Biochemist: The target is bacterial gluconokinase, with this sequence: MVIIVMGVSGCGKTTIGQSLADAFGWDFQEGDVLHPQANIDKMSAGIPLDDDDRWPWLDRIAAWIRDEHAHHRQGVVSCSALKRRYRDRLRLADADVGFVYIQVSRSELERRTRQRHHFMPTSLLDSQLQTLEEPAPDEDALTVSGEATIATLIDEVSRWLAARAHH

The starting minibinder is: GFKKLVKFAKKYLKAKNPSEEELDELIDAMRDFKDDLDDPEKVKELYKKFKEEGLSDKQFNKFMFIYYLIFE

Here is the predicted structure of the unmutated complex.
């Protein structure tokens, strides 16, 4: 089982993803570490990624998911995964992949990113919000509030995982 | 101090085509200094150290962008 923690920049993917992994005793992978250097250069220059930039990165995340499955490990990986076609590609990595969508209001995202304004271009957030296709009801995804407490989020995800396991 | 962090920052930021290993080493060093990188006063000290080591403002901004990209 791998959980993909998804959402826009500033929603708390790394903090929430790490907290879930710690609570479950699962592996944690920061997905942004897996970007090709060209993507890091482009984003740091304030230029949004396009789909052709994202496919090699998504394939590296998918490879990590396959490796967890091949070794019978459980994991959490952070990935923005903003479009349905990105999520569909990641689901092909293993049959047992679920998404946790961290939803945060525009105003709270703006507040969070204001503190990092000097180093994180605001154009990145605007581009991600415009790109975001929220998970549809037919997707295997749980929507949680990124404004909730960590304890609340762990409890919500634990219940969702238990429901998926067919007790 | 910041000697280890600046060492890996110079290796990565001055490379024309930095390797994945150089990026991974930098990220590992950032992880060890996370408390300092979250402290604005320590970040000011790091900036001064960057300038002493011949790194540009653009290189420092890229370093901090990578930090927030990964550890956000």
């Amino acid at each position: 089982m791998v959980i993909i923690v998804m959402g826009v920049s500033g929603c708390g993917k790394t903090t929430i993803g790490q907290s879930l992994a710690d609570a479950f005793g699962w592996d944690f992978q920061e997905g942004d570490v897996l970007h090709p250097q060209a993507n890091i250069d482009k984003m740091s220059a304030g230029i949004p990624l396009d789909d052709d930039d994202r496919w090699p990165w998504l394939d590296r995340i998918a490879a990590w998911i396959r490796d967890e499955h091949a070794h019978h490990r459980q994991g959490v990986v952070s990935c923005s995964a903003l479009k349905r076609r990105y999520r569909d590609r990641l689901r092909l990595a293993d049959a047992d992949v679920g998404f946790v969508y961290i939803q945060v209001s525009r105003s709270e995202l703006e507040r969070r990113t204001r503190q990092r304004h000097h180093f994180m271009p605001t154009s990145l957030l605007d581009s991600q919000l415009q790109t975001l296709e929220e998970p549809a009801p037919d997707e295997d995804a749980l929507t949680v509030s990124g404004e909730a407490t960590i304890a609340t989020l762990i409890d919500e995800v634990s219940r969702w995982l238990a429901a998926r396991a067919h007790h | 101090g910041f000697k280890k962090l600046v060492k890996f920052a110079k290796k990565y930021l001055k490379a024309k085509n930095p390797s994945e290993e150089e990026l991974d080493e930098l990220i590992d060093a950032m992880r060890d200094f996370k408390d300092d990188l979250d402290d604005p006063e320590k970040v000011k000290e790091l900036y001064k150290k960057f300038k002493e080591e011949g790194l540009s403002d653009k290189q420092f901004n890229k370093f901090m962008f990578i930090y927030y990209l990964i550890f956000e």

Structural biologist: All structures and outcomes here are computed rather than measured, with changes in binding taken from how a structure prediction model rates each variant's interface.

Biochemist: The first trial makes K62→R and I70→V in the binder's fourth helix. How does it fare?

Structural biologist: It underperforms the starting design in silico. Originally, K62 forms a salt bridge with target D41, and I70 rests against target D32 and V33. Arginine keeps the charge and valine is just one carbon smaller, yet the variant cannot be placed confidently on the target. The starting sequence remains the working design.

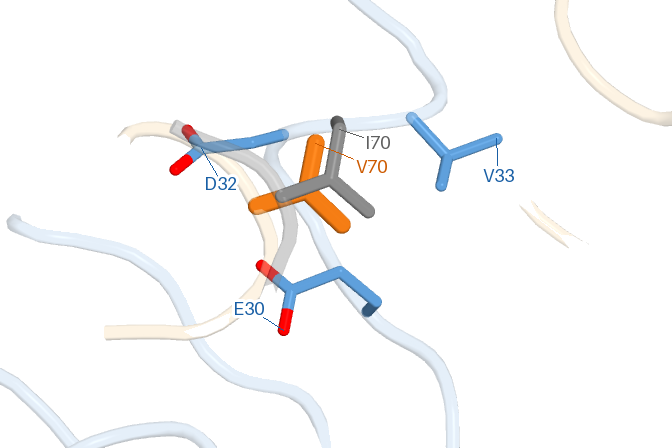
I70→V beside target E30, D32 and V33, with the old side chain gray, the new one orange and target residues blue. Only one of the repeated predictions is pictured each time, with dashes for its possible hydrogen bonds; the text goes by what most predictions agree on, which may be fewer bonds.

Biochemist: What about N61→A with L69→E?

Structural biologist: The calculation disfavors the pair. In the working design, N61 touches target F119, while L69 lies against target D32 and M43. The variant has no reliable pose, but a glutamate at 69 might be repelled by D32 and would offer M43 less nonpolar surface.

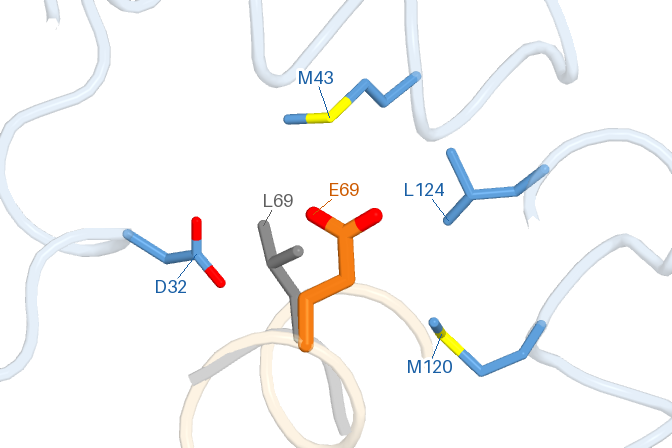
L69→E, overlaid on the earlier pose, with target D32, M43, M120 and L124.

Biochemist: Next come I70→N and, at the binder's C-terminal tip, E72→T.

Structural biologist: Together they are expected to reduce affinity. E72 lies against target G10, makes a backbone hydrogen bond to target T14 and forms a salt bridge with target R116. Threonine removes that charge, and asparagine puts a polar group where I70 meets target V33. With the docking uncertain, I can't say which matters more.

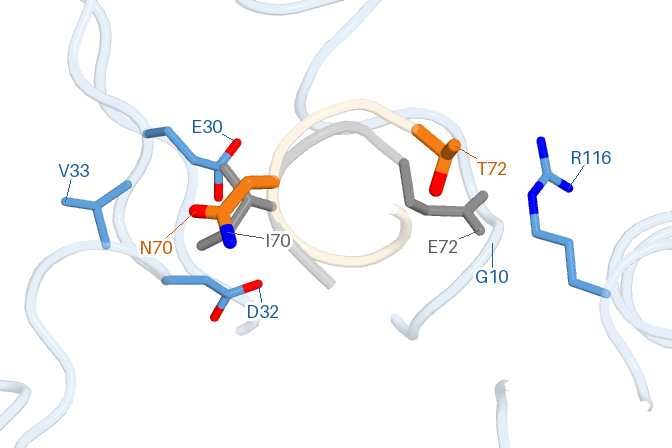
E72→T and I70→N, overlaid on the earlier pose, with target G10, E30, D32, V33 and R116.

Biochemist: And F71→M with E72→K?

Structural biologist: That variant is inferior by the score. F71 only grazes target T14, so it has little direct contact to lose. Lysine at 72 could be repelled by target R116, although there is no dependable model of the complex to confirm it.

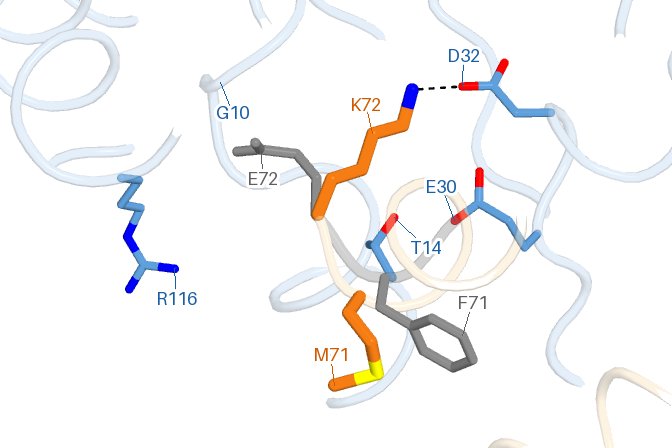
E72→K and F71→M with target G10, T14, E30, D32 and R116.

Biochemist: What do N61→R and F65→Y do, both in the fourth helix?

Structural biologist: They underperform in silico. F65 sits against target M43, S44, M120 and P121, a largely nonpolar patch that may have no room or partner for tyrosine's hydroxyl. Arginine also adds length and charge where N61 meets target F119. The variant's placement is unresolved, so either could be responsible.

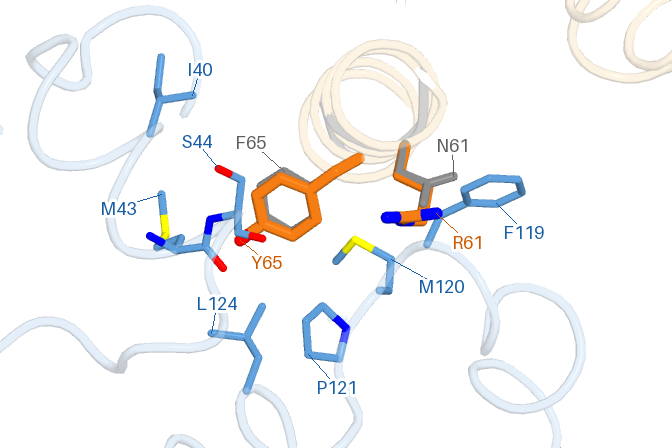
F65→Y and N61→R, overlaid on the earlier pose, with target I40, M43, S44, F119, M120, P121 and L124.

Biochemist: Suppose I70→N is paired with N61→M instead.

Structural biologist: This is also disfavored by the calculation, and no clear pose emerges. Methionine would seem a reasonable neighbor for target F119. Both variants carrying N70 fall behind, which suggests that target V33 prefers a nonpolar partner, though the mutation never appears alone.

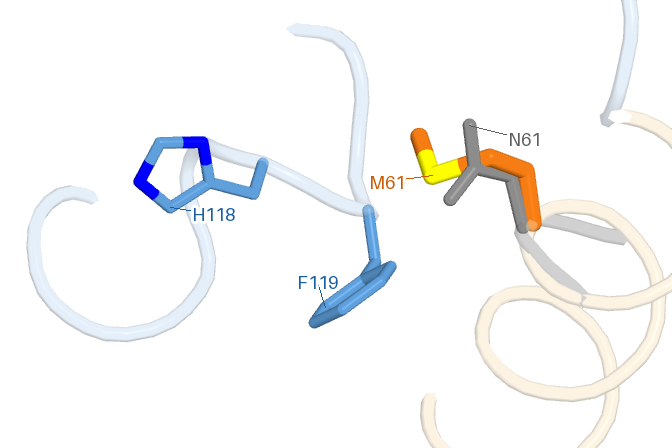
N61→M, overlaid on the earlier pose, with target H118 and F119.

Biochemist: How about F65→L and F71→H?

Structural biologist: Affinity is expected to fall. Leucine keeps position 65 hydrophobic but may cover less of the patch around target M43 and M120 than a ring does. Histidine makes position 71, near target T14, more polar. Neither effect can be checked, because the predicted arrangement is unreliable.

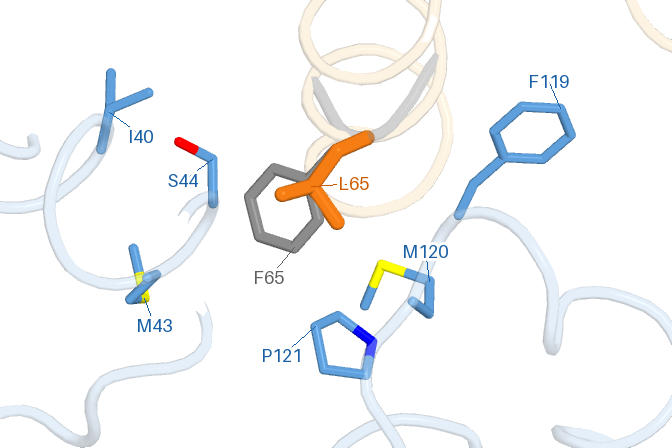
F65→L, overlaid on the earlier pose, with target I40, M43, S44, F119, M120 and P121.

Biochemist: The next trial combines K62→L and L69→A.

Structural biologist: By the score, it is inferior to the working design. Leucine at 62 cannot form the salt bridge with target D41, and alanine is probably too short to replace L69 against target D32 and M43. The model finds no convincing way to dock it.

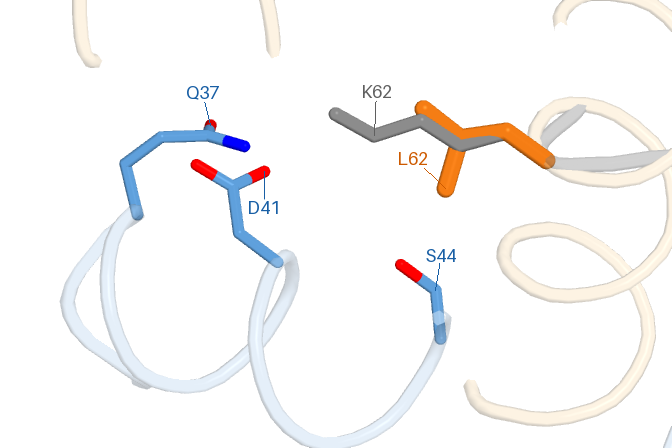
K62→L, overlaid on the earlier pose, with target Q37, D41 and S44.

Biochemist: What if those positions become aromatic, with K62→Y and L69→F?

Structural biologist: The calculation disfavors that too, leaving the pose in doubt. The charge facing target D41 is gone again, and phenylalanine may be too bulky for leucine's place by target D32 and M43. Extra hydrophobic surface is only useful if it fits.

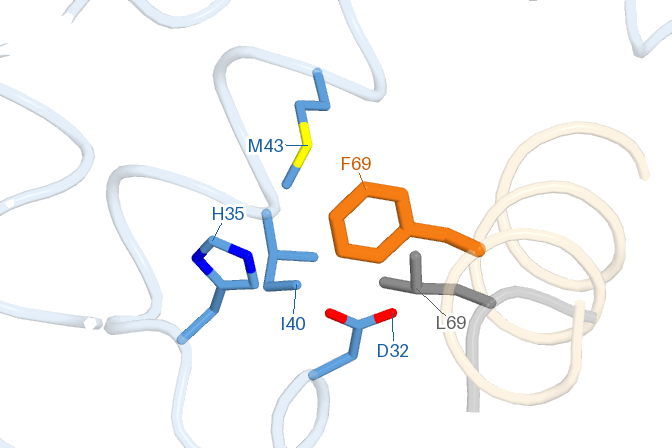
L69→F with target D32, H35, I40 and M43.

Biochemist: Now F65→E with E72→A?

Structural biologist: This combination is expected to reduce affinity. Glutamate brings a charge to where F65 meets target M43 and M120, and burying it would probably be costly. Alanine gives up the salt bridge to target R116. Without a trustworthy pose, their shares are unclear.

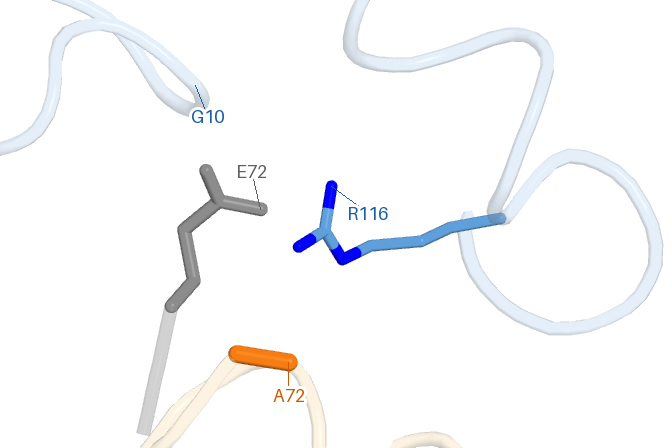
E72→A, overlaid on the earlier pose, with target G10 and R116.

Biochemist: And M64→L together with I70→F?

Structural biologist: The variant underperforms in silico and has no well-defined position on the target. M64 joins binder F60, N61 and Y68 around target F119, where branched leucine may adapt less easily than methionine. A ring at 70 might also crowd target D32 and V33. The working design is still the starting sequence.

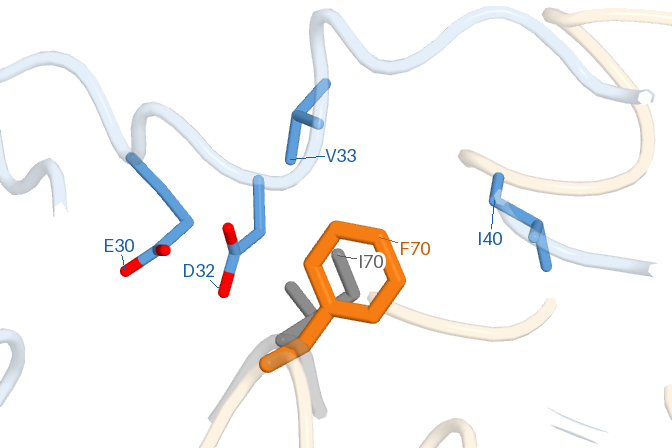
I70→F with target E30, D32, V33 and I40.

Biochemist: What happens with F71→W and E72→G?

Structural biologist: This pair outperforms the working design in silico, and both mutations are carried forward. W71 packs against target T14, which phenylalanine only brushed. G72 barely reaches target G10 and R116, and E72's salt bridge and hydrogen bond are gone. Elsewhere, binder Y68 gains a backbone hydrogen bond to R116, binder I70 trades target V33 for T14, and binder D24 picks up V33.

So the salt bridge is dispensable in this setting. The larger ring, a more flexible tip, or both may let the helix end settle better.

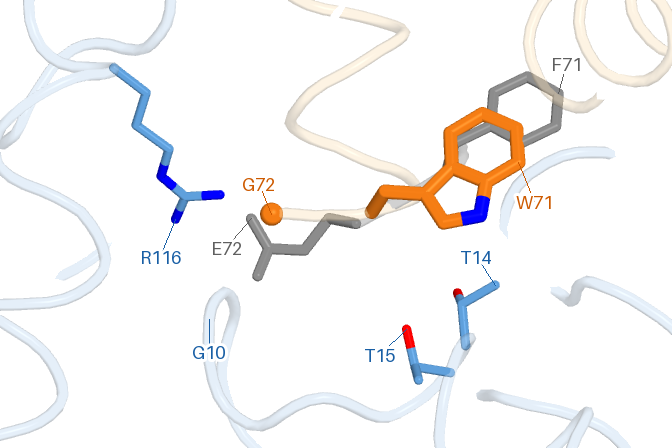
E72→G and F71→W with target G10, T14, T15 and R116.

Biochemist: In the second helix, what do E20→Q and L23→Y do?

Structural biologist: They are expected to enhance affinity greatly, and both join the working design. L23 simply rested on target V33. Y23 keeps that contact, reaches target I40 and hydrogen-bonds to the V33 backbone. E20 skimmed target V33 and L34, while Q20 makes no lasting contact. Binder R31 also gains a salt bridge with target E30, L69 firms up against target M43, and I70 returns from target T14 to V33 as D24 lets go.

Tyrosine's combination of ring and hydroxyl is the likelier explanation, though removing a negative charge near this acidic part of the target could contribute.

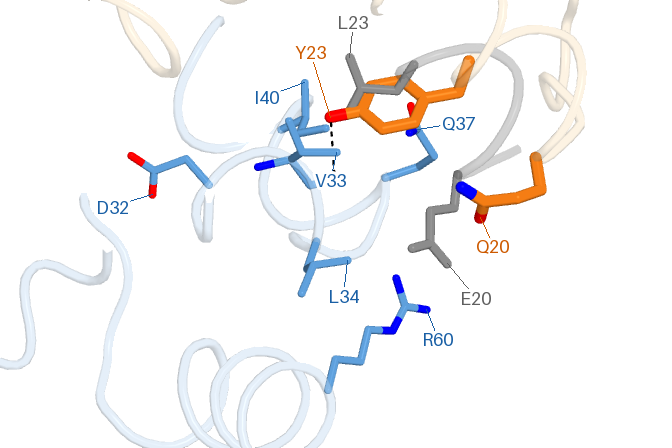
L23→Y and E20→Q with target D32, V33, L34, Q37, I40 and R60.

Biochemist: Then comes Y23→N with N61→Q.

Structural biologist: That is far inferior by the score. N23 still hydrogen-bonds to the backbone of target V33 but loses the packing on V33 and I40, while Q61 touches target F119 as N61 did. Binder R31, L69 and I70 lose target E30, M43 and D32, respectively, and I70 picks up target T14. I infer that the hydrogen bond is not enough without the ring, although Q61 may share the blame.

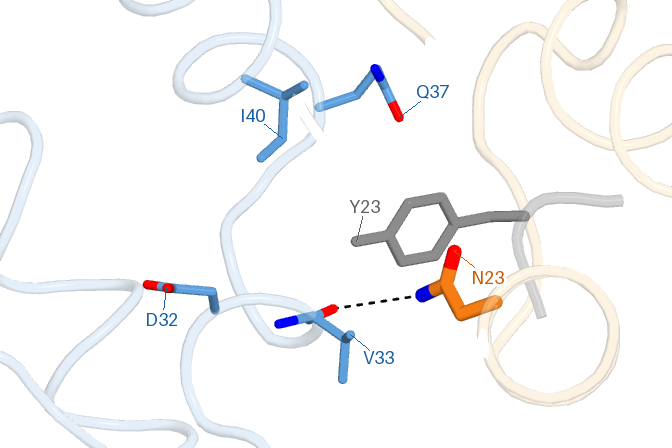
Y23→N with target D32, V33, Q37 and I40.

Biochemist: What about two histidines, R31→H and L69→H?

Structural biologist: The calculation strongly disfavors them and cannot settle on a pose. Histidine is shorter than arginine and mostly neutral, so it is a poor substitute in the salt bridge with target E30. At 69, it puts a polar ring where leucine meets target D32 and M43.

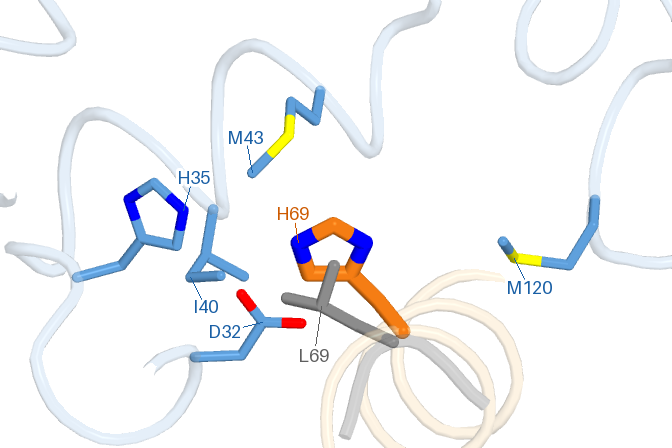
L69→H with target D32, H35, I40, M43 and M120.

Biochemist: And L69→N with G72→D?

Structural biologist: A large drop in affinity is expected. Asparagine is close to leucine in size but probably too polar for target M43. Aspartate restores an acid near target R116 at the cost of glycine's flexibility. The docking is too uncertain to show whether those charges pair.

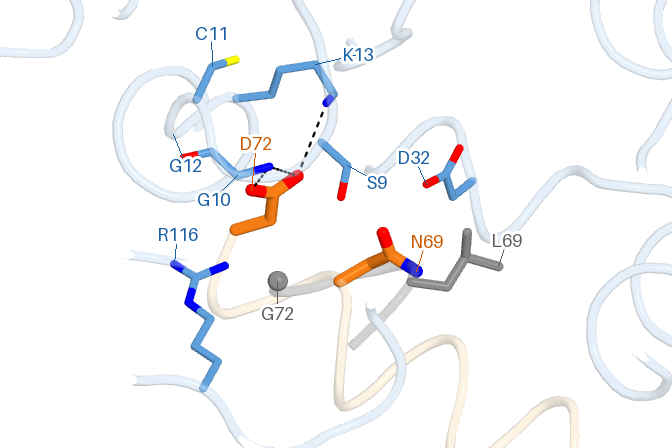
G72→D and L69→N with target S9, G10, C11, G12, K13, D32 and R116.

Biochemist: How does the reversal Y23→L fare alongside Y68→D?

Structural biologist: It underperforms by a wide margin in silico. L23 keeps target V33 but loses the hydrogen bond and target I40. Y68 lay against target R116, F119 and M120; D68 keeps only M120, while touching and hydrogen-bonding to target H117. Binder Q20 and W71 gain hydrogen bonds involving backbone atoms, with target V33 and R116 respectively, but R31 loses its salt bridge and I70 shifts from V33 to target T14. The new polar contacts apparently cannot make up for what goes with the tyrosines.

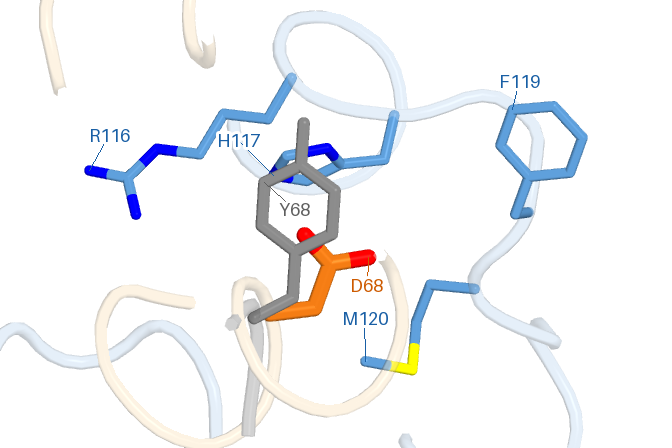
Y68→D with target R116, H117, F119 and M120.

Biochemist: Next are Y12→V, in the first helix, and K62→S.

Structural biologist: The result is much inferior by the score, with no credible pose. Y12 both packs against and hydrogen-bonds to target Q37, and valine lacks its reach and hydroxyl. Serine cannot replace lysine's charge opposite target D41. Either loss could loosen the hold on that target helix.

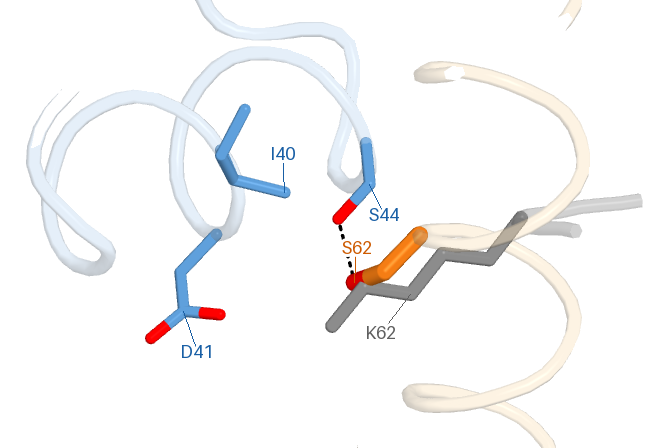
K62→S with target I40, D41 and S44.

Biochemist: What do F65→H and Y68→I give?

Structural biologist: They are heavily disfavored by the calculation. Histidine is smaller and more polar than the phenylalanine against target M43, S44 and M120. Isoleucine lacks the broad face that Y68 offers target R116, F119 and M120. Both changes could weaken the packing around M120, but the variant's position is too doubtful to tell.

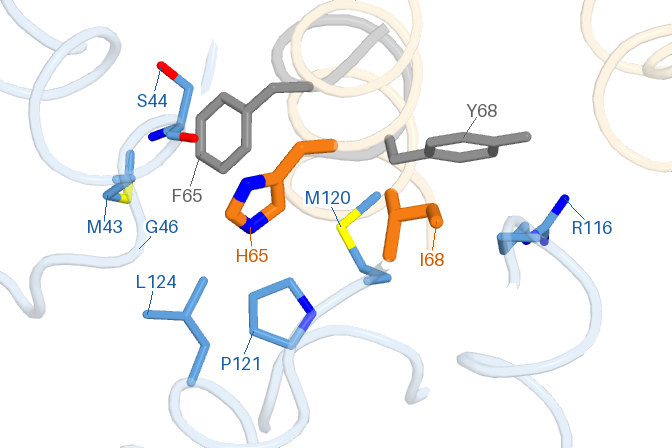
F65→H and Y68→I with target M43, S44, G46, R116, M120, P121 and L124.

Biochemist: Which design comes out best overall?

Structural biologist: The one carrying E20→Q, L23→Y, F71→W and E72→G. It far outperforms the start in silico, and its interface is predicted with confidence. Its sequence is: GFKKLVKFAKKYLKAKNPSQEEYDELIDAMRDFKDDLDDPEKVKELYKKFKEEGLSDKQFNKFMFIYYLIWG

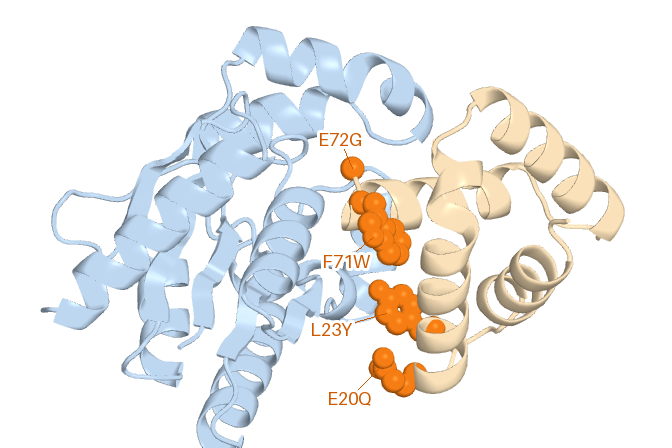
The final complex, with the target pale blue, the binder pale orange and side chains that differ from the start as orange spheres.

Biochemist: So what does this target want from a binder?

Structural biologist: The predictions favor a largely hydrophobic face on the binder's fourth helix. F65 covers target M43, S44 and M120, Y68 meets R116, F119 and M120, and F60, N61 and M64 gather around F119. Medium-sized aliphatic side chains suit the neighboring surface, with I66 on target I40, L69 on D32 and M43, and I70 on E30, D32 and V33. At the tip, the favored combination is tryptophan against target T14, followed by glycine.

They also favor tyrosines that pack and hydrogen-bond at once: Y23 at target V33 and I40, supported by binder I27, and Y12 at target Q37, supported by binder P18. Long, positive side chains at 31 and 62 pair with target E30 and D41.

The calculations argue against polar or charged replacements at 65, 68, 69 and 70, resizing the side chains at 65, 69 and 70, and giving up the ring at 23 or the charges at 31 and 62. Every trial changes two residues, so these preferences are inferences, and whether any of these designs really binds is unknown.